The starting design is a helical minibinder of 92 residues that lies across a helix, a loop and a neighboring strand of its target, a LytTR family transcriptional regulator DNA-binding domain-containing protein from Prevotellaceae. All structures here are predicted, and every binding outcome is computed from them rather than measured.

Target sequence: MYRTCQCTTDDIVFVQADGNYSDVYLFNGKPHKMTFKLKFFEDAFLQLQYNFFIRVGKSLIVNKKYIYVINISTQELLLSGSRLSVEFKLRASKDALKELKDQI

Starting binder sequence: SMKDLFLYIIKKALKDAKKGKATDYEYGNALAIVKQLKELKKYFAGKISEKEAEKELKKIIKEYEKITGDKSIAEKVRENTIWAANIIYNNQ

On binder helix 1, M2 rests against target C7, T8 and I12, while L5, Y8, I9, K12 and A13 cover a largely nonpolar surface that includes target F36, F40, F41, A44 and F45. Helix 2 meets the target loop, where binder N29 hydrogen-bonds to T35, and helix 4 runs along the target strand from H32 to M34. Each step mutates the template, the best binder so far, and is compared with it.

The first step, L5Y/I9Q, weakens the modelled interaction. In the template, binder L5 touches target A44 and F45, and binder I9 sits among target F36, F40, F41 and A44. The pose shifts in the variant: the tyrosine lies against target F40 and D43, the glutamine finds no stable partner, and binder M2 loses its contacts. A polar amide probably suits the aromatic patch poorly, although either mutation could be responsible.

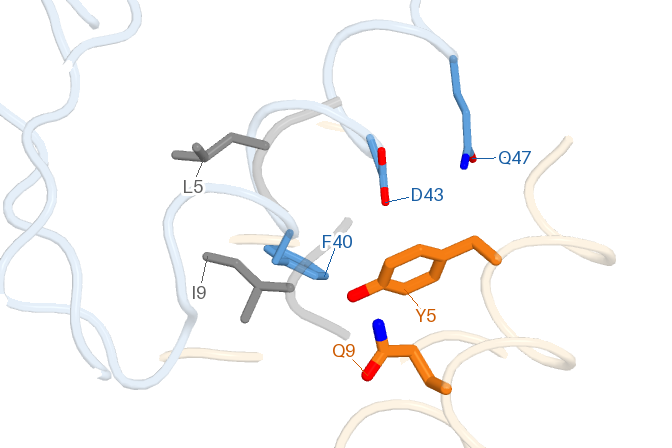
L5Y/I9Q near target F40, D43 and Q47, with the old binder laid onto the new pose, old side chains in gray, new ones in orange and target residues in blue. Only one of the repeated predictions is pictured each time, with dashes for its possible hydrogen bonds; a bond that most other predictions lack is treated as absent in the text.

S1A/Y8A is computed to be unfavorable, and the variant cannot be placed reliably on the target. Binder S1 only grazes target T9 and L48, whereas Y8 lies along D43, A44 and Q47 of the target helix. Removing the ring is the likelier cause, but the step does not separate the two mutations.

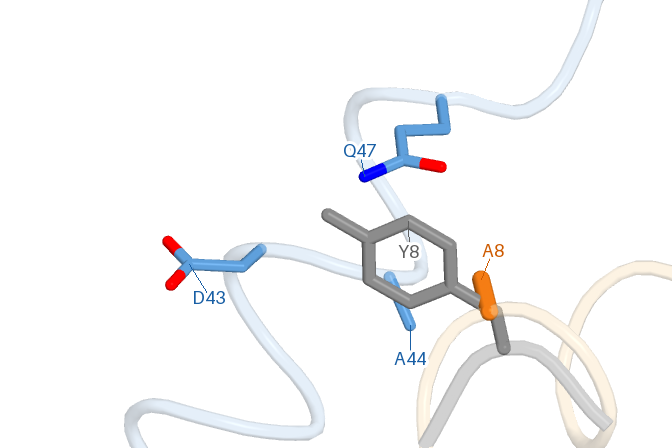
Y8A beside target D43, A44 and Q47.

With I9N/I87W, the modelled interaction becomes much weaker and no dependable pose emerges. Asparagine, like glutamine earlier, puts a polar group where binder I9 meets the target phenylalanines. Tryptophan adds considerable bulk on helix 4, where I87 touches target C5 and C7, and may also contribute.

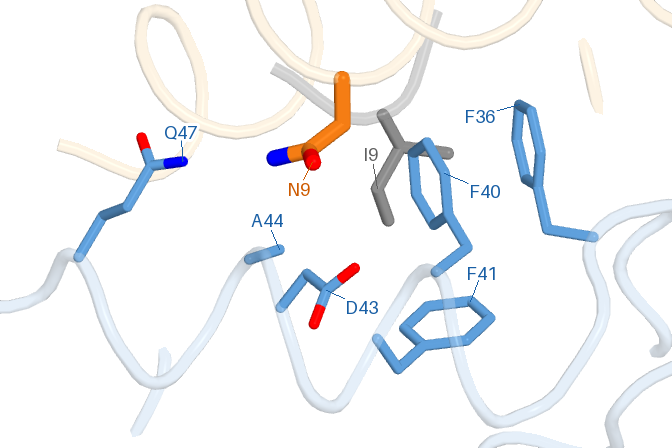
I9N with target F36, F40, F41 and A44.

M2S alone is computed to be highly unfavorable, again leaving the placement uncertain. The binder methionine reaches target C7, T8 and I12 from the start of helix 1. Serine is short and polar, so the result suggests that this end of the helix depends on a longer nonpolar side chain to hold it down.

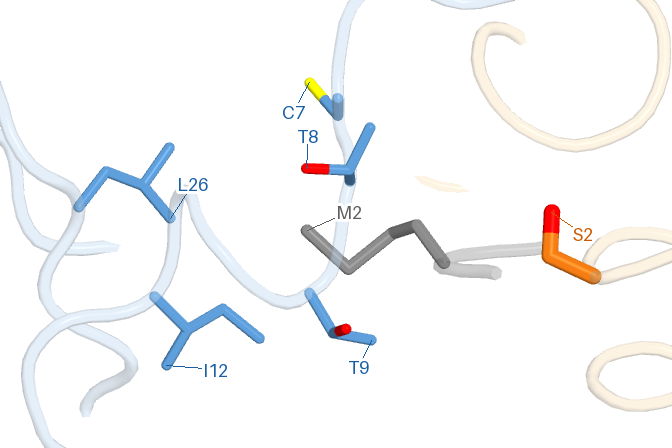
M2S near target C7, T8 and I12, with the variant laid onto the earlier design's pose.

The modelled interaction also weakens sharply with L5R/Y8A, which yields no trustworthy pose. Arginine brings a charge to the binder position facing target A44 and F45, and alanine removes the ring beside target D43 and Q47. Both plausibly erode the nonpolar face of helix 1.

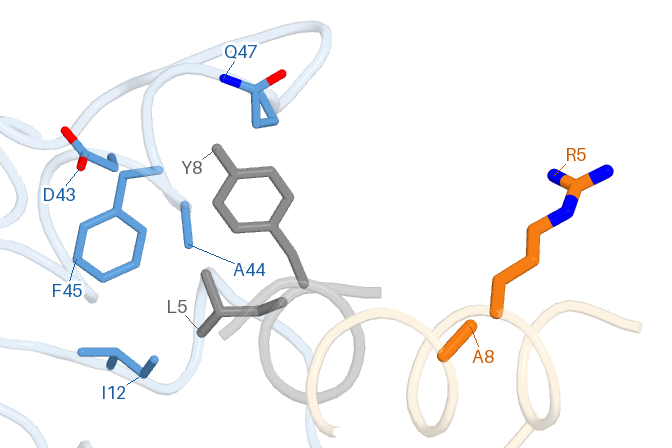
L5R/Y8A near target D43, A44, F45 and Q47, with the variant laid onto the earlier design's pose.

A13I/Y25Q leaves the modelled interaction essentially unchanged. On helix 1, isoleucine keeps the alanine's contact with target F36 and extends to F40. On helix 2, glutamine gives up the tyrosine's contacts with target N20 and Y21. A gain at one site may offset a loss at the other.

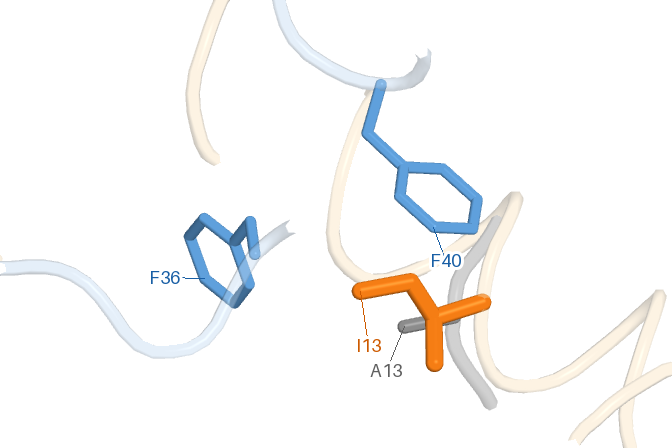
A13I beside target F36 and F40.

N29Q/I33F, both on helix 2, is computed to be roughly neutral. The longer amide still hydrogen-bonds to the backbone of target T35 but loses the bond to its side chain. Phenylalanine touches target M34 in addition to F36, the isoleucine's partner. The exchange brings no evident advantage, so the starting design remains the template.

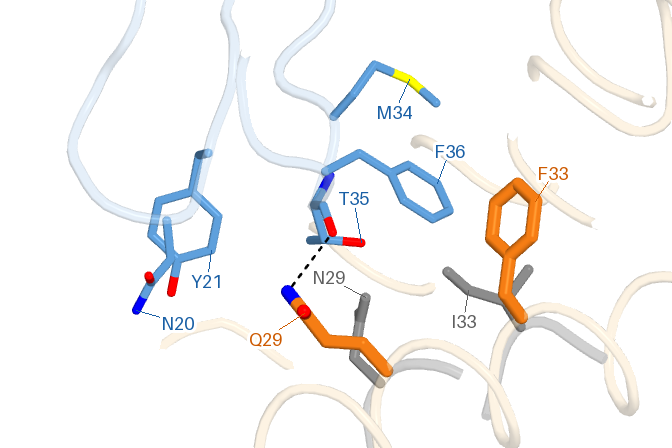
N29Q/I33F with target M34, T35 and F36.

A13I/E26D makes the modelled interaction much stronger. Binder I13 again spans target F36 and F40. On helix 2, where E26 has no persistent partner, the shorter aspartate forms a salt bridge with K37 in the target loop, presumably because it holds its charge in a better position. Elsewhere, binder L5 gains target F41, and binder F6 and I10 gain target F36 as binder I33 leaves it. The added packing and the charge pair may both matter, and the two mutations enter the template together.

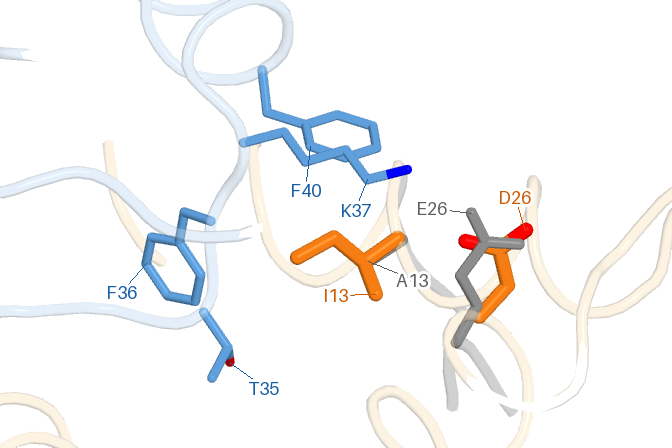
A13I/E26D with target F36, K37 and F40.

K76E/N86W, on helix 4, is computed to be favorable. Binder position 76 touches target K33 before and after. Replacing a positive charge with a negative one beside that lysine should ease repulsion, although no salt bridge appears. At position 86, a hydrogen bond to the backbone of target R3 gives way to tryptophan packing against target T4, while binder I87 loses target C7. Neither mutation can be credited alone, and both are carried forward.

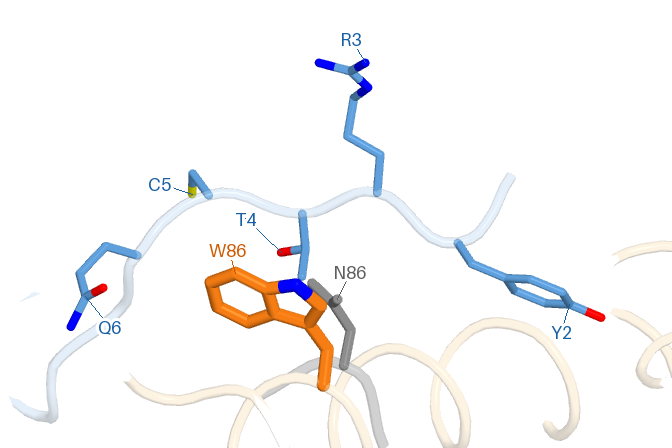
N86W beside target residues Y2 to Q6.

Under I13V, the modelled interaction gets weaker. Valine still touches target F36 and F40, but binder I10 loses target F36 and binder L5 loses target T9. The extra carbon of isoleucine probably fills the space against the two rings more completely, so the template keeps I13.

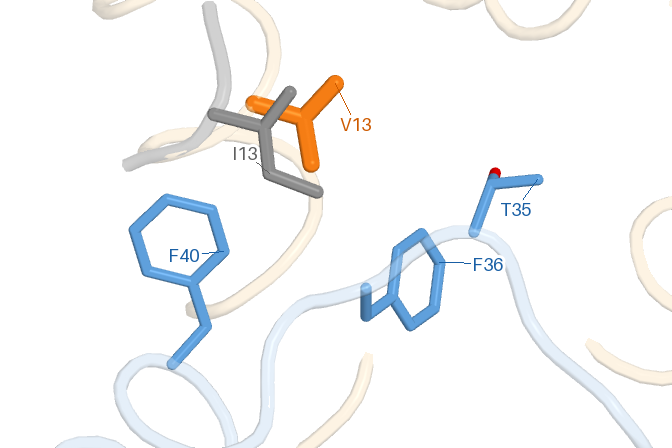
I13V against target F36 and F40.

I9A is computed to be strongly unfavorable. Alanine retains target F36 and F40 but no longer reaches F41 or A44, and the neighboring binder residues F6, I10 and I13 also lose contacts with the target phenylalanines. This single mutation indicates that position 9 needs bulk as well as nonpolar character, consistent with the earlier glutamine and asparagine variants.

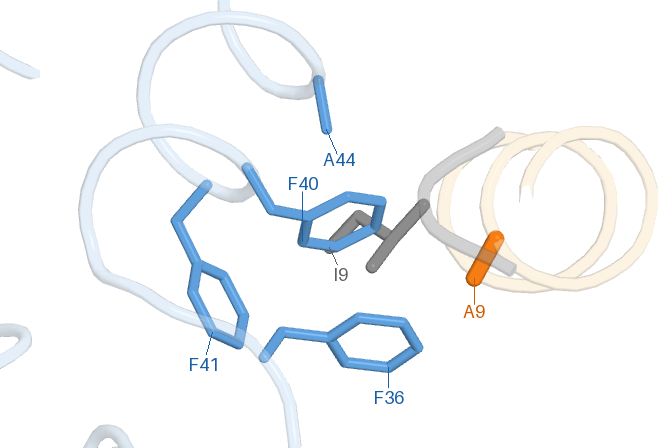
I9A with target F36, F40, F41 and A44.

The modelled interaction gets stronger with A53R, on helix 3. Neither alanine nor arginine makes a lasting contact with the target, so direct contacts do not explain the gain. Elsewhere, binder Y25 settles against target Y21 and T35 and forms a backbone hydrogen bond to T35, while binder F6 and I10 lose contacts. The effect may be indirect, and R53 joins the template.

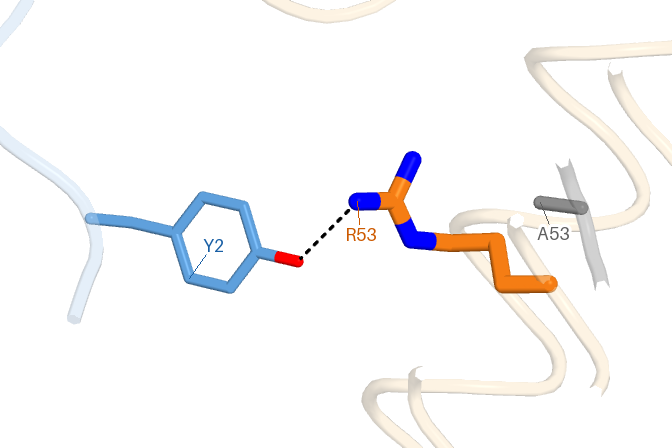
A53R and target Y2.

L5V/I87E weakens the modelled interaction. Binder L5 now touches target T9, F41, A44 and F45, and the shorter valine keeps only A44 and F45. Glutamate at position 87 gains packing with target Q6 and C7 and a hydrogen bond to the C7 backbone, but the salt bridge between binder D16 and target K39 disappears. The new contacts apparently do not make up for those lost.

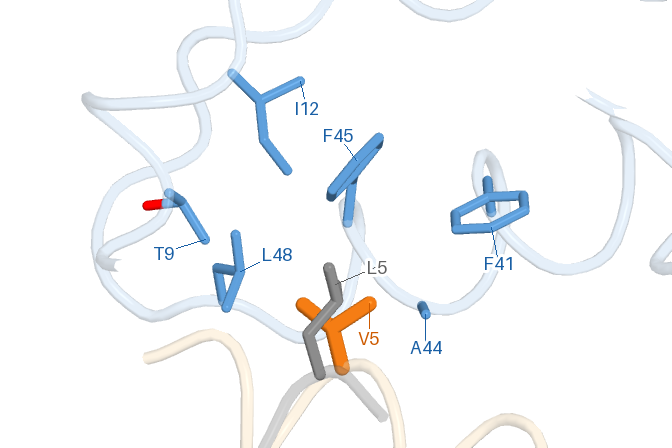
L5V with target T9, F41, A44 and F45.

For V34S/E76L, the computed effect is very unfavorable. Binder position 34 has no regular target contact as either valine or serine, so any cost there may come from less stable packing of helix 2 within the binder. Leucine at position 76 adds a contact with target Y21 but removes the negative charge beside target K33. Binder K12 also loses target F40, and the D16 salt bridge breaks. The share due to each mutation is unresolved.

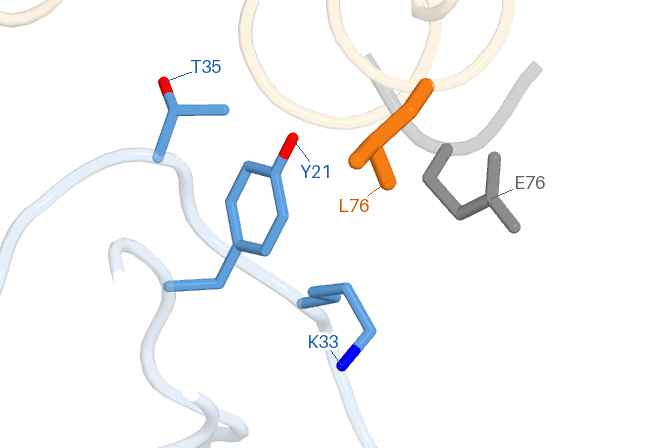
E76L near target Y21, K33 and T35.

Y25R/R53A gives a weaker modelled interaction. Arginine at binder position 25 touches target N20 and hydrogen-bonds to Y21, but the tyrosine's packing on Y21 and its contacts with target T35 are lost. So is the backbone hydrogen bond between binder D26 and target T35. Alanine at position 53 merely brushes target Y2. Because R53A reverses a favorable mutation, the decline cannot be assigned to Y25R alone.

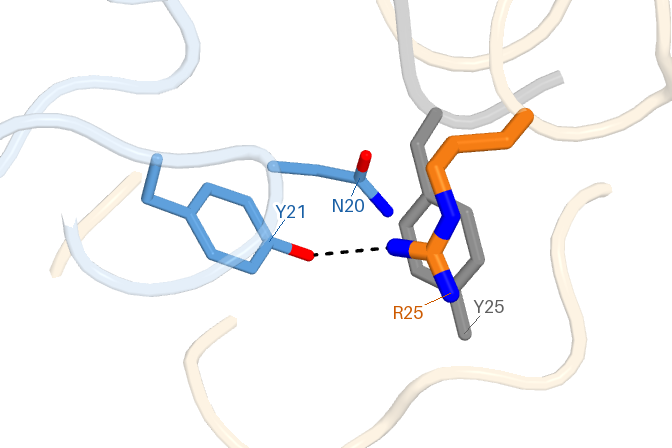
Y25R beside target N20 and Y21, with the old binder laid onto the new pose.

L5F/T23E is computed to be markedly unfavorable. Phenylalanine touches the same target residues as leucine: T9, F41, A44 and F45. In a binder loop, glutamate loses the threonine's marginal contact with target K37, and nearby binder Y25 detaches from target Y21 and T35. The contacts leave the cause unclear, since either the larger ring or the altered loop could shift the binder.

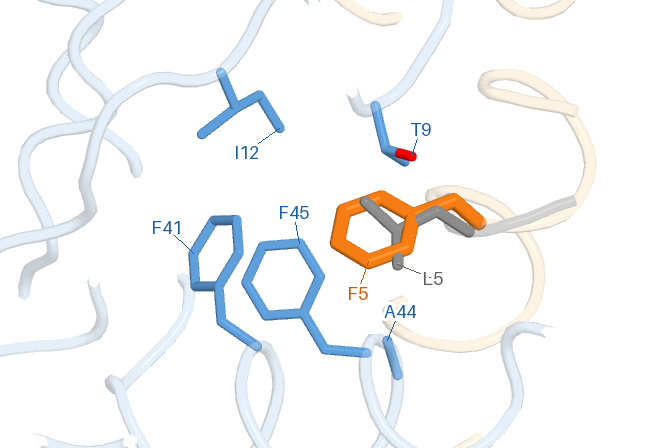
L5F with target T9, F41, A44 and F45.

The best design overall is the template carrying A13I/E26D/A53R/K76E/N86W. Its modelled interaction is much stronger than that of the starting design, and its interface is predicted with confidence.

Final binder sequence: SMKDLFLYIIKKILKDAKKGKATDYDYGNALAIVKQLKELKKYFAGKISEKEREKELKKIIKEYEKITGDKSIAEEVRENTIWAAWIIYNNQ

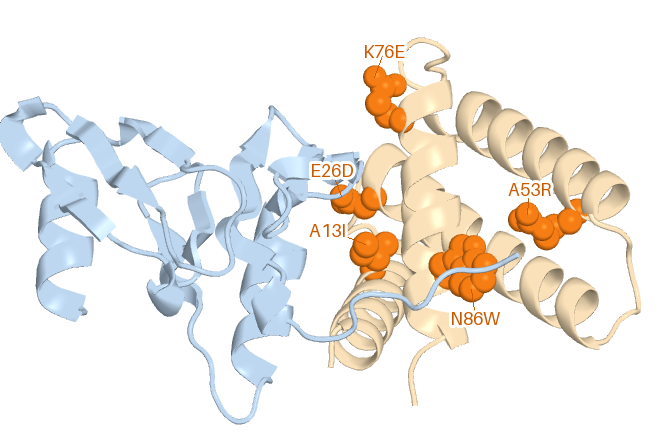
The whole final complex, with the target in pale blue, the binder in pale orange and the side chains that differ from the start as orange spheres.

For this target, the predictions favor a closely fitted nonpolar face on binder helix 1. The clearest evidence supports methionine at position 2 against target C7, T8 and I12, isoleucine at 9 among target F36, F40, F41 and A44, and isoleucine at 13 against target F36 and F40. Leucine at 5 and tyrosine at 8 complete this face. Every variant replacing either is computed to be unfavorable, although each also carries a second mutation.

Around that core, the predictions favor acidic binder residues beside target lysines: D26 with K37, D16 with K39 and E76 near K33. Binder Y25, D26, N29 and Y64 hold target T35 through hydrogen bonds, while on helix 4, N80 and W83 engage the target strand and W86 rests on target Y2 in the final model. Arginine is preferred to alanine at binder position 53 despite making no steady contact. The changes to avoid are smaller side chains at 2, 9 and 13, polar or charged groups in the nonpolar patch and, more tentatively, loss of the acid at 76.